Antibody Fv variants against a Cytobacillus GIY-YIG nuclease family protein

Target sequence: MKPDRKKELKQQYKEMKTYYGVIRIKNESNGKKFIDAVPNVKNRWLTSKMTLNDGRHMNKELQEDWHKYGEDVFSYEVLWRKDKSEINDMKFELQKKRKEWILKEEAYDDKGYHHKPEE

Starting Fv: VH: QVQLVQSGAEVKKPGSSVKVSCKASGYIFTDAYMNWVRQAPGQGLEYLGIIFAEVDIANYNEKFKGRVTITADKSTSTAYMELSSLRSEDTAVYYCARTDFDIVGISTGLDVWGQGTMVTVSS VL: DVVMTQSPLSLPVTLGQPASISCRSSQSLVDPNGNTSLYWFQQRPGQSPRRLIYQVSNRASGVPDRFSGSGSGTDFTLKISRVEAEDVGVYYCMQTHRILPTFGQGTKLEIK

Folding the sequences together gives this model.
Amino acid sequence: MKPDRKKELKQQYKEMKTYYGVIRIKNESNGKKFIDAVPNVKNRWLTSKMTLNDGRHMNKELQEDWHKYGEDVFSYEVLWRKDKSEINDMKFELQKKRKEWILKEEAYDDKGYHHKPEE
Amino acid sequence: QVQLVQSGAEVKKPGSSVKVSCKASGYIFTDAYMNWVRQAPGQGLEYLGIIFAEVDIANYNEKFKGRVTITADKSTSTAYMELSSLRSEDTAVYYCARTDFDIVGISTGLDVWGQGTMVTVSS
Amino acid sequence: DVVMTQSPLSLPVTLGQPASISCRSSQSLVDPNGNTSLYWFQQRPGQSPRRLIYQVSNRASGVPDRFSGSGSGTDFTLKISRVEAEDVGVYYCMQTHRILPTFGQGTKLEIK
């Protein structure tokens, strides 16, 4: 018997786990990608939209394109996630994951909103 | 269990202000958003605004810009909505409601609502 | 602002019969990922609203399977396959496609 998707979701809620991970905001108009590693993936899209609408986003290039193209052209995805309770040094882990995924997604220079990280 | 408990009914004069509280329990307050919605007698639902308590960012319905302020106190897991320069047409039941997300970040909407707070504005 | 228009605004229904409520948005609610942020709420007399349906067609926990949602783009429908006495109330659609949510005007369901 194959697992019930509803049952799987109920188990996750019952356990009340918090996941950290990597998110991507993509400008579907020009293909540019923004990557971030965050301590809680659950609520980042709405937070990102509120920050960008307020003009307070740390990435200047993303902020400029948000105003230029409007929010309709941007998509959001959680690329990777993991149980937060397994990590001893979250700041270091997030910095490491952010760099790895910027490189993996080629989210830099003319293809993204980052400068290319050092190897 | 998730619960939102609002402050009691208020009777106000035109030109004054009201501040309604919404105390949350049963979840991590900073993991979700708190919304404010009102309903005038016999009328439909009208959205006021939203706050994300983790970073203290709020967004408001333009209709109420300059009159509504939404805040949160992380230490007490309580959200507040203050409406100033009250008019008789502000007489309504005011609700708080939570926005939550599933594990992949898709919004589940206004999944939990407070009991409502009646605010009556009369001269 | 996204305008949400419901019809009918008043819906008298015979017990045990189906009911259907339409909601139309002034613009597409589909995002670039293909997600559609359309929700349905029920407000029974004297009570707070409660969520019935999220993301067009997903029933919330505790909602009977006689409730179903469907639609795409700008046109959405809430159906009740067999109306029961406890279904009396006002039904609202809502969008969160824009950061500012907006509600339909509501549909008052009554038993004939």

The site on this nuclease family protein centred on a helix bearing Leu46, Thr47 and Met50, with loop residues Lys42 and Asn43 just before it. The heavy chain covered this region, while the light chain reached Asp72 and the strand from Phe74 to Tyr76. Binder residues are marked heavy or light, and all others belong to the target. Numbering is sequential along each chain and follows no antibody scheme. All structures and effects on binding were computed by a model, not measured.

Step 1 was heavy p.Phe101Gln in CDR-H3, where the phenylalanine had rested against Lys42, Asn43 and Leu46. With the starting design as the baseline, the mutation greatly raised predicted affinity and was carried forward. The glutamine still touched Leu46 and also hydrogen-bonded to its backbone. Heavy Phe52 and heavy Asn59 gained contacts with Met50, and heavy Asp31 traded a hydrogen bond to Asn40 for one from its own backbone to Lys42. The amide probably satisfied a backbone polar group that a phenyl ring could only cover.

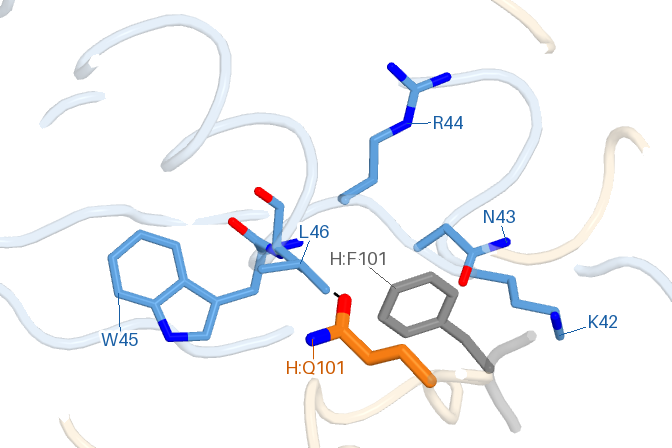
Heavy p.Phe101Gln near Lys42, Asn43 and Leu46, with the old side chain gray, the new one orange and target residues blue. In every panel, a dashed line is a polar contact in that particular model; some don't hold up in repeat predictions, and the text doesn't count them.

Step 2 was heavy p.Ile57Trp in CDR-H2. The isoleucine had touched Met50, Thr51 and Asp54. In predicted binding, the variant was far inferior to the running best and was dropped. The tryptophan lay against Arg56 instead, and heavy Ile50 and heavy Phe52 both lost Met50. The indole was probably too bulky for the hydrophobic cluster around that methionine.

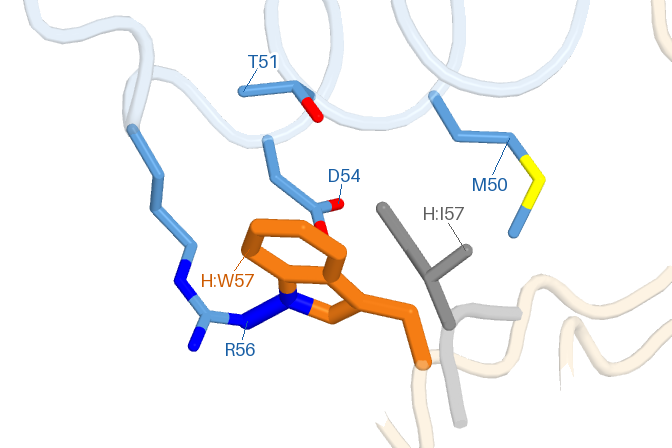
Heavy p.Ile57Trp with target Met50, Thr51, Asp54 and Arg56.

Step 3 combined heavy p.Ile57Arg and heavy p.Asn59Tyr. The isoleucine had met Met50, Thr51 and Asp54, while the asparagine had touched Met50 and hydrogen-bonded to its backbone and to Asn53. Carrying both, the binder was severely impaired in modelled binding, so the running best stood. The arginine kept only Met50, and the tyrosine leaned on Asn53 with neither hydrogen bond. Lost packing and lost polar bonds may both have mattered.

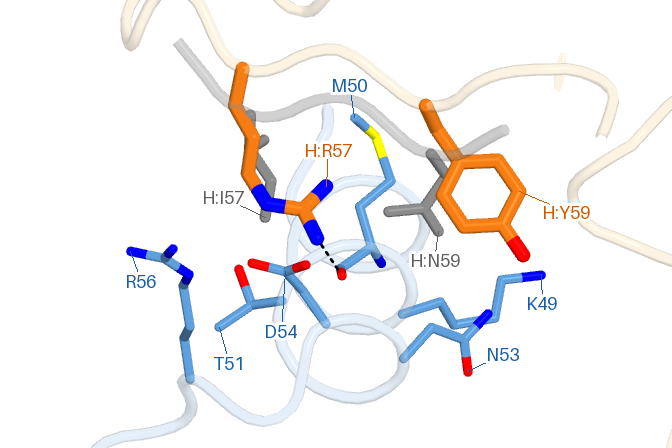
Heavy p.Ile57Arg and p.Asn59Tyr with target Met50, Thr51, Asn53 and Asp54.

Step 4 paired heavy p.Tyr33Phe in CDR-H1 with heavy p.Ala58Thr in CDR-H2. The tyrosine had contacted Asn43, Leu46 and Met50 and hydrogen-bonded to Thr47 and the backbones of Asn43 and Thr47. The alanine had only grazed Met50 and Asp54. The pair was predicted to benefit binding and joined the running best. The phenylalanine gave up those hydrogen bonds but sat against Asn43, Leu46, Thr47 and Met50, while the threonine stayed marginal. New hydrogen bonds linked the heavy Gln101 backbone to Asn43 and light His97 to Asp72. A plain ring may have suited this largely nonpolar helix face, although neither mutation was tested alone.

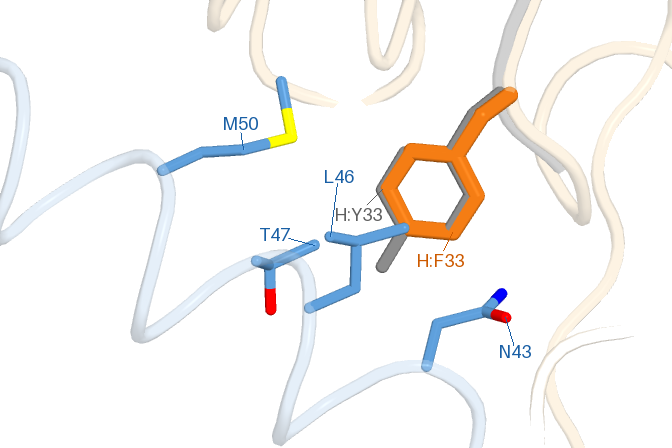
Heavy p.Tyr33Phe with target Asn43, Leu46, Thr47 and Met50.

Step 5 made heavy p.Ile103Pro in CDR-H3 and light p.Arg98Tyr in CDR-L3. The isoleucine had touched Val41, Lys42 and Arg81, and the arginine had lain along Glu71 and Asp72, forming a salt bridge with the latter. Per the model, the pair probably impaired recognition of the target, and it was not kept. The proline hardly reached the target. The tyrosine retained both acidic neighbours but offered Asp72 only a hydrogen bond. Either the lost packing or the lost charge could have been responsible.

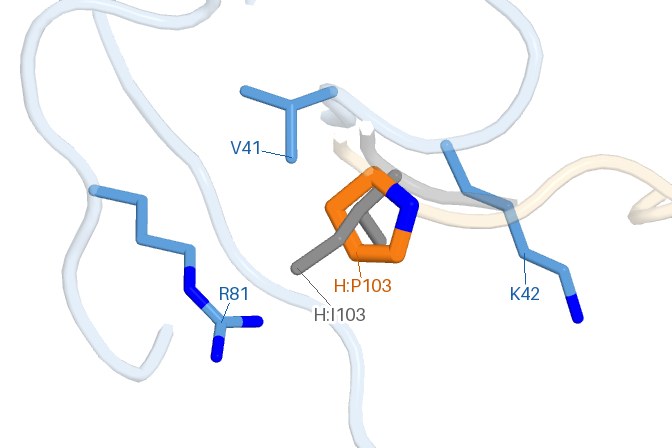
Heavy p.Ile103Pro with target Val41, Lys42 and Arg81.

Step 6 made heavy p.Phe52Lys in CDR-H2 and light p.Gln27Asn in CDR-L1. The phenylalanine had covered Asn43 and Thr47, and the glutamine had just brushed Asp72. The pair kept predicted affinity near baseline, and the running best stood. The lysine shifted to Met50, while the asparagine had no lasting contact. The lysine's aliphatic stem may have made up for the ring.

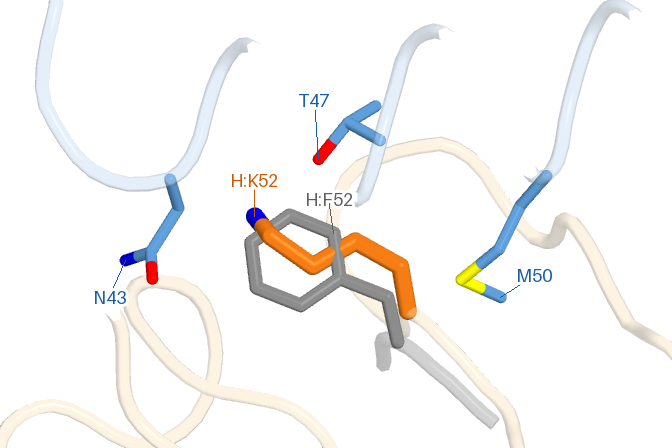
Heavy p.Phe52Lys with target Asn43, Thr47 and Met50.

Step 7 joined heavy p.Ile57Tyr with light p.Pro32Ile in CDR-L1. The isoleucine had rested on Met50, and the proline on Glu28, Val73, Phe74 and Ser75. In computed binding, the variant was inferior to the running best and was set aside. The tyrosine touched Thr51 rather than Met50, which heavy Ile50 also lost. Light Ile32 missed Phe74, and light Asn33 lost Ser75. As in step 2, an aromatic at heavy 57 seemed to disturb the Met50 cluster, though the light mutation may have shared the cost.

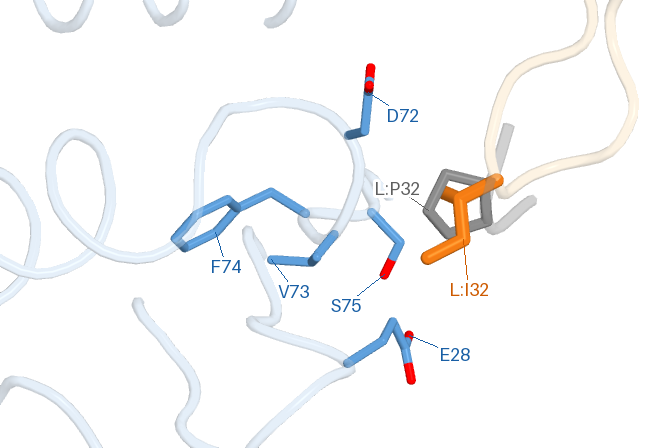
Light p.Pro32Ile with target Glu28, Val73, Phe74 and Ser75.

Step 8 made heavy p.Asp100Tyr in CDR-H3 and light p.Asn33Met in CDR-L1. The aspartate had formed a salt bridge with Lys42, and the asparagine had touched Ser75 and hydrogen-bonded to the Tyr76 backbone. Carrying both, the binder was essentially unchanged in predicted binding, and neither was retained. The tyrosine lay against Lys42, the methionine against Tyr76, and heavy Gln101 gained Trp45. New packing may have offset the lost polar bonds and neighbouring contacts.

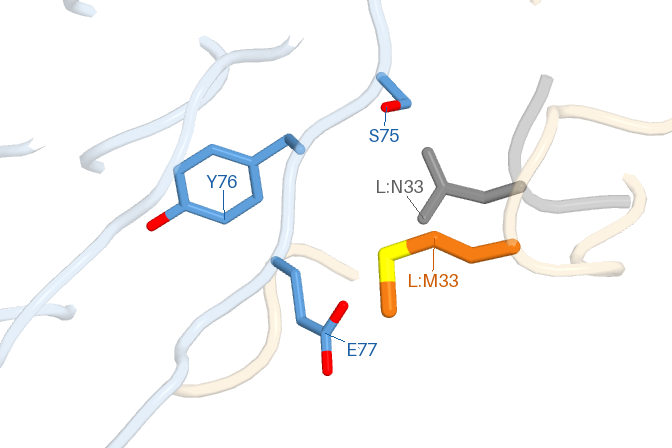
Light p.Asn33Met with target Ser75, Tyr76 and Glu77.

Step 9 combined heavy p.Asn59Trp with heavy p.Gly105Trp in CDR-H3. The asparagine had bonded to Asn53 and the Met50 backbone, while the glycine had scarcely reached Trp45 and Tyr76. Relative to the running best, the pair was predicted to be detrimental to binding and was dropped. Heavy Trp59 touched Met50 but made neither hydrogen bond. Heavy Trp105 spread over Trp45, Tyr76 and Glu77, and light Ile99 exchanged Leu46 for Asn53. The added surface apparently did not repay the losses, which at heavy 59 echoed step 3.

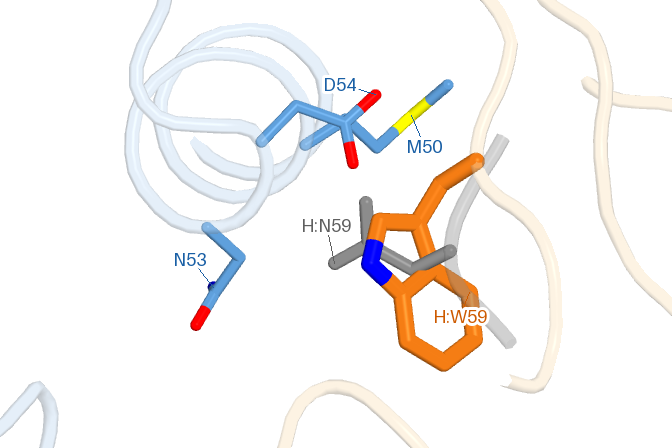
Heavy p.Asn59Trp with target Met50, Asn53 and Asp54.

Step 10 made light p.His97Arg and light p.Ile99Thr in CDR-L3. The histidine had hydrogen-bonded to Asp72. The isoleucine had touched Leu46, Lys49, Met50 and Glu71, bonding to Glu71 through its own backbone. Per the model, the pair probably enhanced recognition of the target, and it entered the running best. The arginine formed a salt bridge with Asp72 and a hydrogen bond to its backbone. The threonine kept the backbone bond and replaced the packing with hydrogen bonds to Asn53 and Glu71. Light Gln27 also bonded to Asp72, although light Pro32 lost Val73 and Phe74 and light Asn33 lost Ser75. Together, a positive charge and a hydroxyl likely matched this acidic patch better.

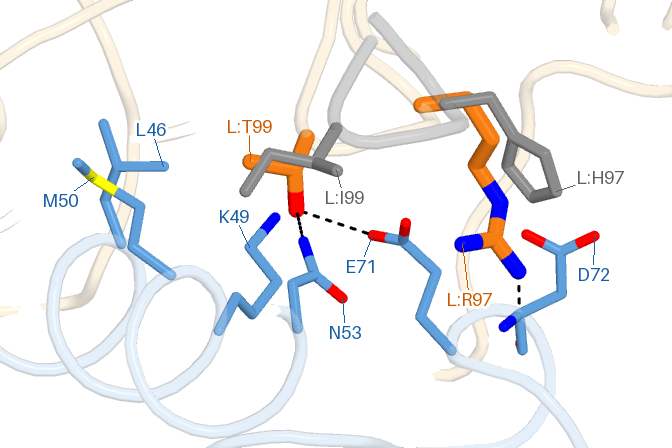
Light p.His97Arg and p.Ile99Thr with target Leu46, Asn53, Glu71 and Asp72.

Step 11 paired heavy p.Ile57Leu with heavy p.Asp102Ser in CDR-H3. The isoleucine had contacted Met50 and Thr51, and the aspartate had only skimmed Lys42 and Asn43. Expected affinity stayed about level with the running best, which remained in place. The leucine touched Thr47 and Met50, the serine stayed peripheral, and heavy Gln101 lost its backbone bond to Lys42. An aliphatic side chain of the same size presumably preserved the fit around Met50.

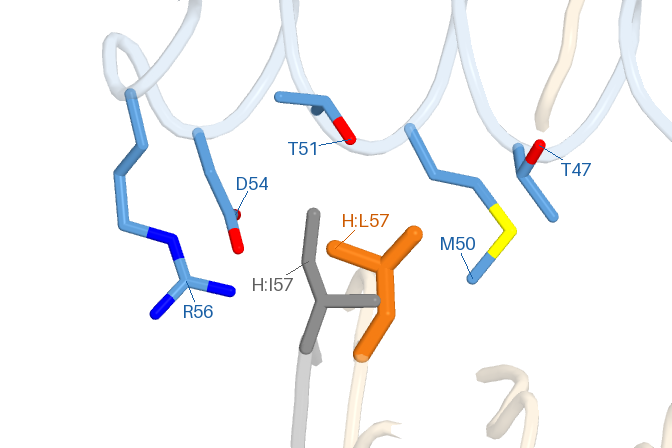
Heavy p.Ile57Leu with target Thr47, Met50 and Thr51.

Step 12 was light p.Ser61Asn in CDR-L2, where the serine had made no consistent target contact. In predicted binding, the variant was on par with the running best and was not adopted. The asparagine found no partner either, which probably explained the result.

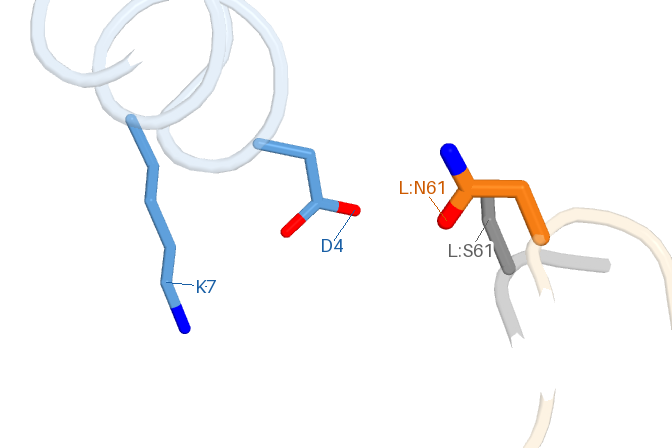
Light p.Ser61Asn with target Asp4 and Lys7.

Step 13 was heavy p.Asp31Gln in CDR-H1. The aspartate had lain against Lys42 in a salt bridge, and its backbone had bonded to Lys42 and Asn43. Carrying the glutamine, the binder was about unchanged in modelled binding, and the running best stood. Only the backbone bonds survived, suggesting that this salt bridge added little, perhaps because heavy Asp100 also paired with Lys42.

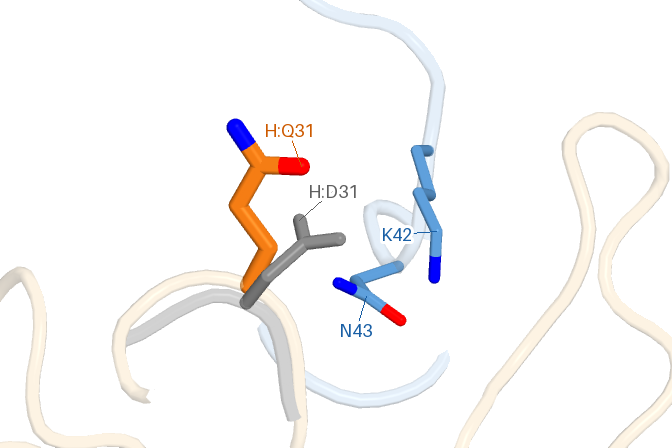
Heavy p.Asp31Gln with target Lys42 and Asn43.

Step 14 was light p.Ser61Thr, again replacing the serine that lacked a stable target partner. The mutation was predicted to be neutral for binding and was not kept. The threonine also made no lasting contact, so the position likely lay outside the working interface.

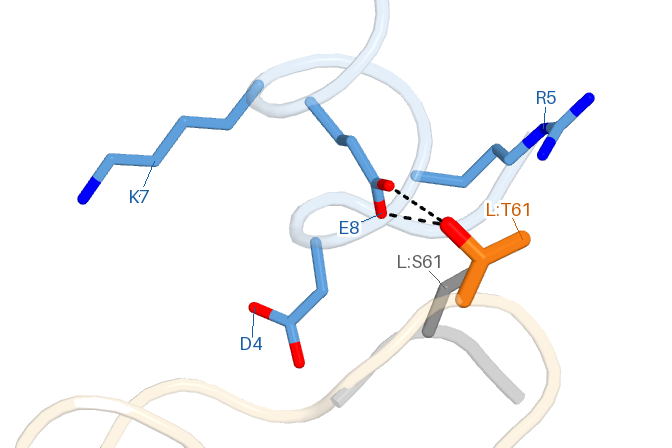
Light p.Ser61Thr with target Asp4, Arg5, Lys7 and Glu8.

The overall best came from step 10 and carried heavy p.Tyr33Phe, p.Ala58Thr and p.Phe101Gln with light p.His97Arg and p.Ile99Thr. It was predicted to bind far better than the start, and its interface was modelled with confidence.

Final Fv: VH: QVQLVQSGAEVKKPGSSVKVSCKASGYIFTDAFMNWVRQAPGQGLEYLGIIFAEVDITNYNEKFKGRVTITADKSTSTAYMELSSLRSEDTAVYYCARTDQDIVGISTGLDVWGQGTMVTVSS VL: DVVMTQSPLSLPVTLGQPASISCRSSQSLVDPNGNTSLYWFQQRPGQSPRRLIYQVSNRASGVPDRFSGSGSGTDFTLKISRVEAEDVGVYYCMQTRRTLPTFGQGTKLEIK

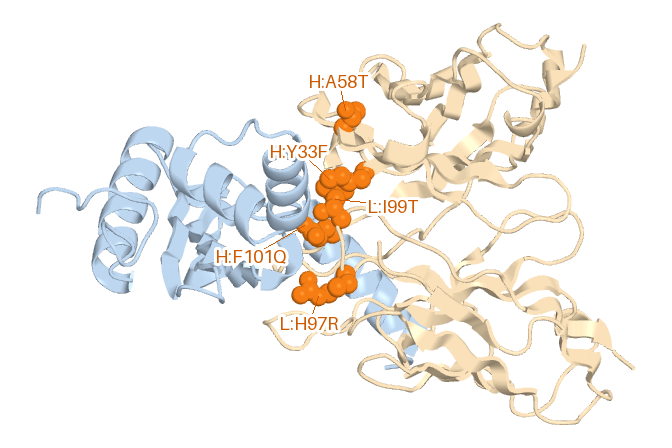
The final complex, with the target pale blue, the binder pale orange and side chains that differ from the start as orange spheres.

On the target helix, the predictions favored nonpolar packing edged by amides. The clearest preference was for glutamine over phenylalanine at heavy 101, where it bonded to the Trp45 and Leu46 backbones. Met50 was best served by isoleucine or leucine at heavy 57, alongside heavy Phe33 and heavy Ile50, with heavy Asn59 bridging its backbone and Asn53. At Glu71 and Asp72, the predictions favored positive charges and hydrogen-bond donors: light Arg97, light Arg98 and light Thr99. They tolerated the substitutions tried at heavy 31, 52, 100 and 102 and light 27, 33 and 61. They argued most directly against tryptophan at heavy 57. On the evidence of paired mutations only, they also disfavored tyrosine or arginine there, aromatics at heavy 59, and heavy Pro103, heavy Trp105, light Ile32 and light Tyr98.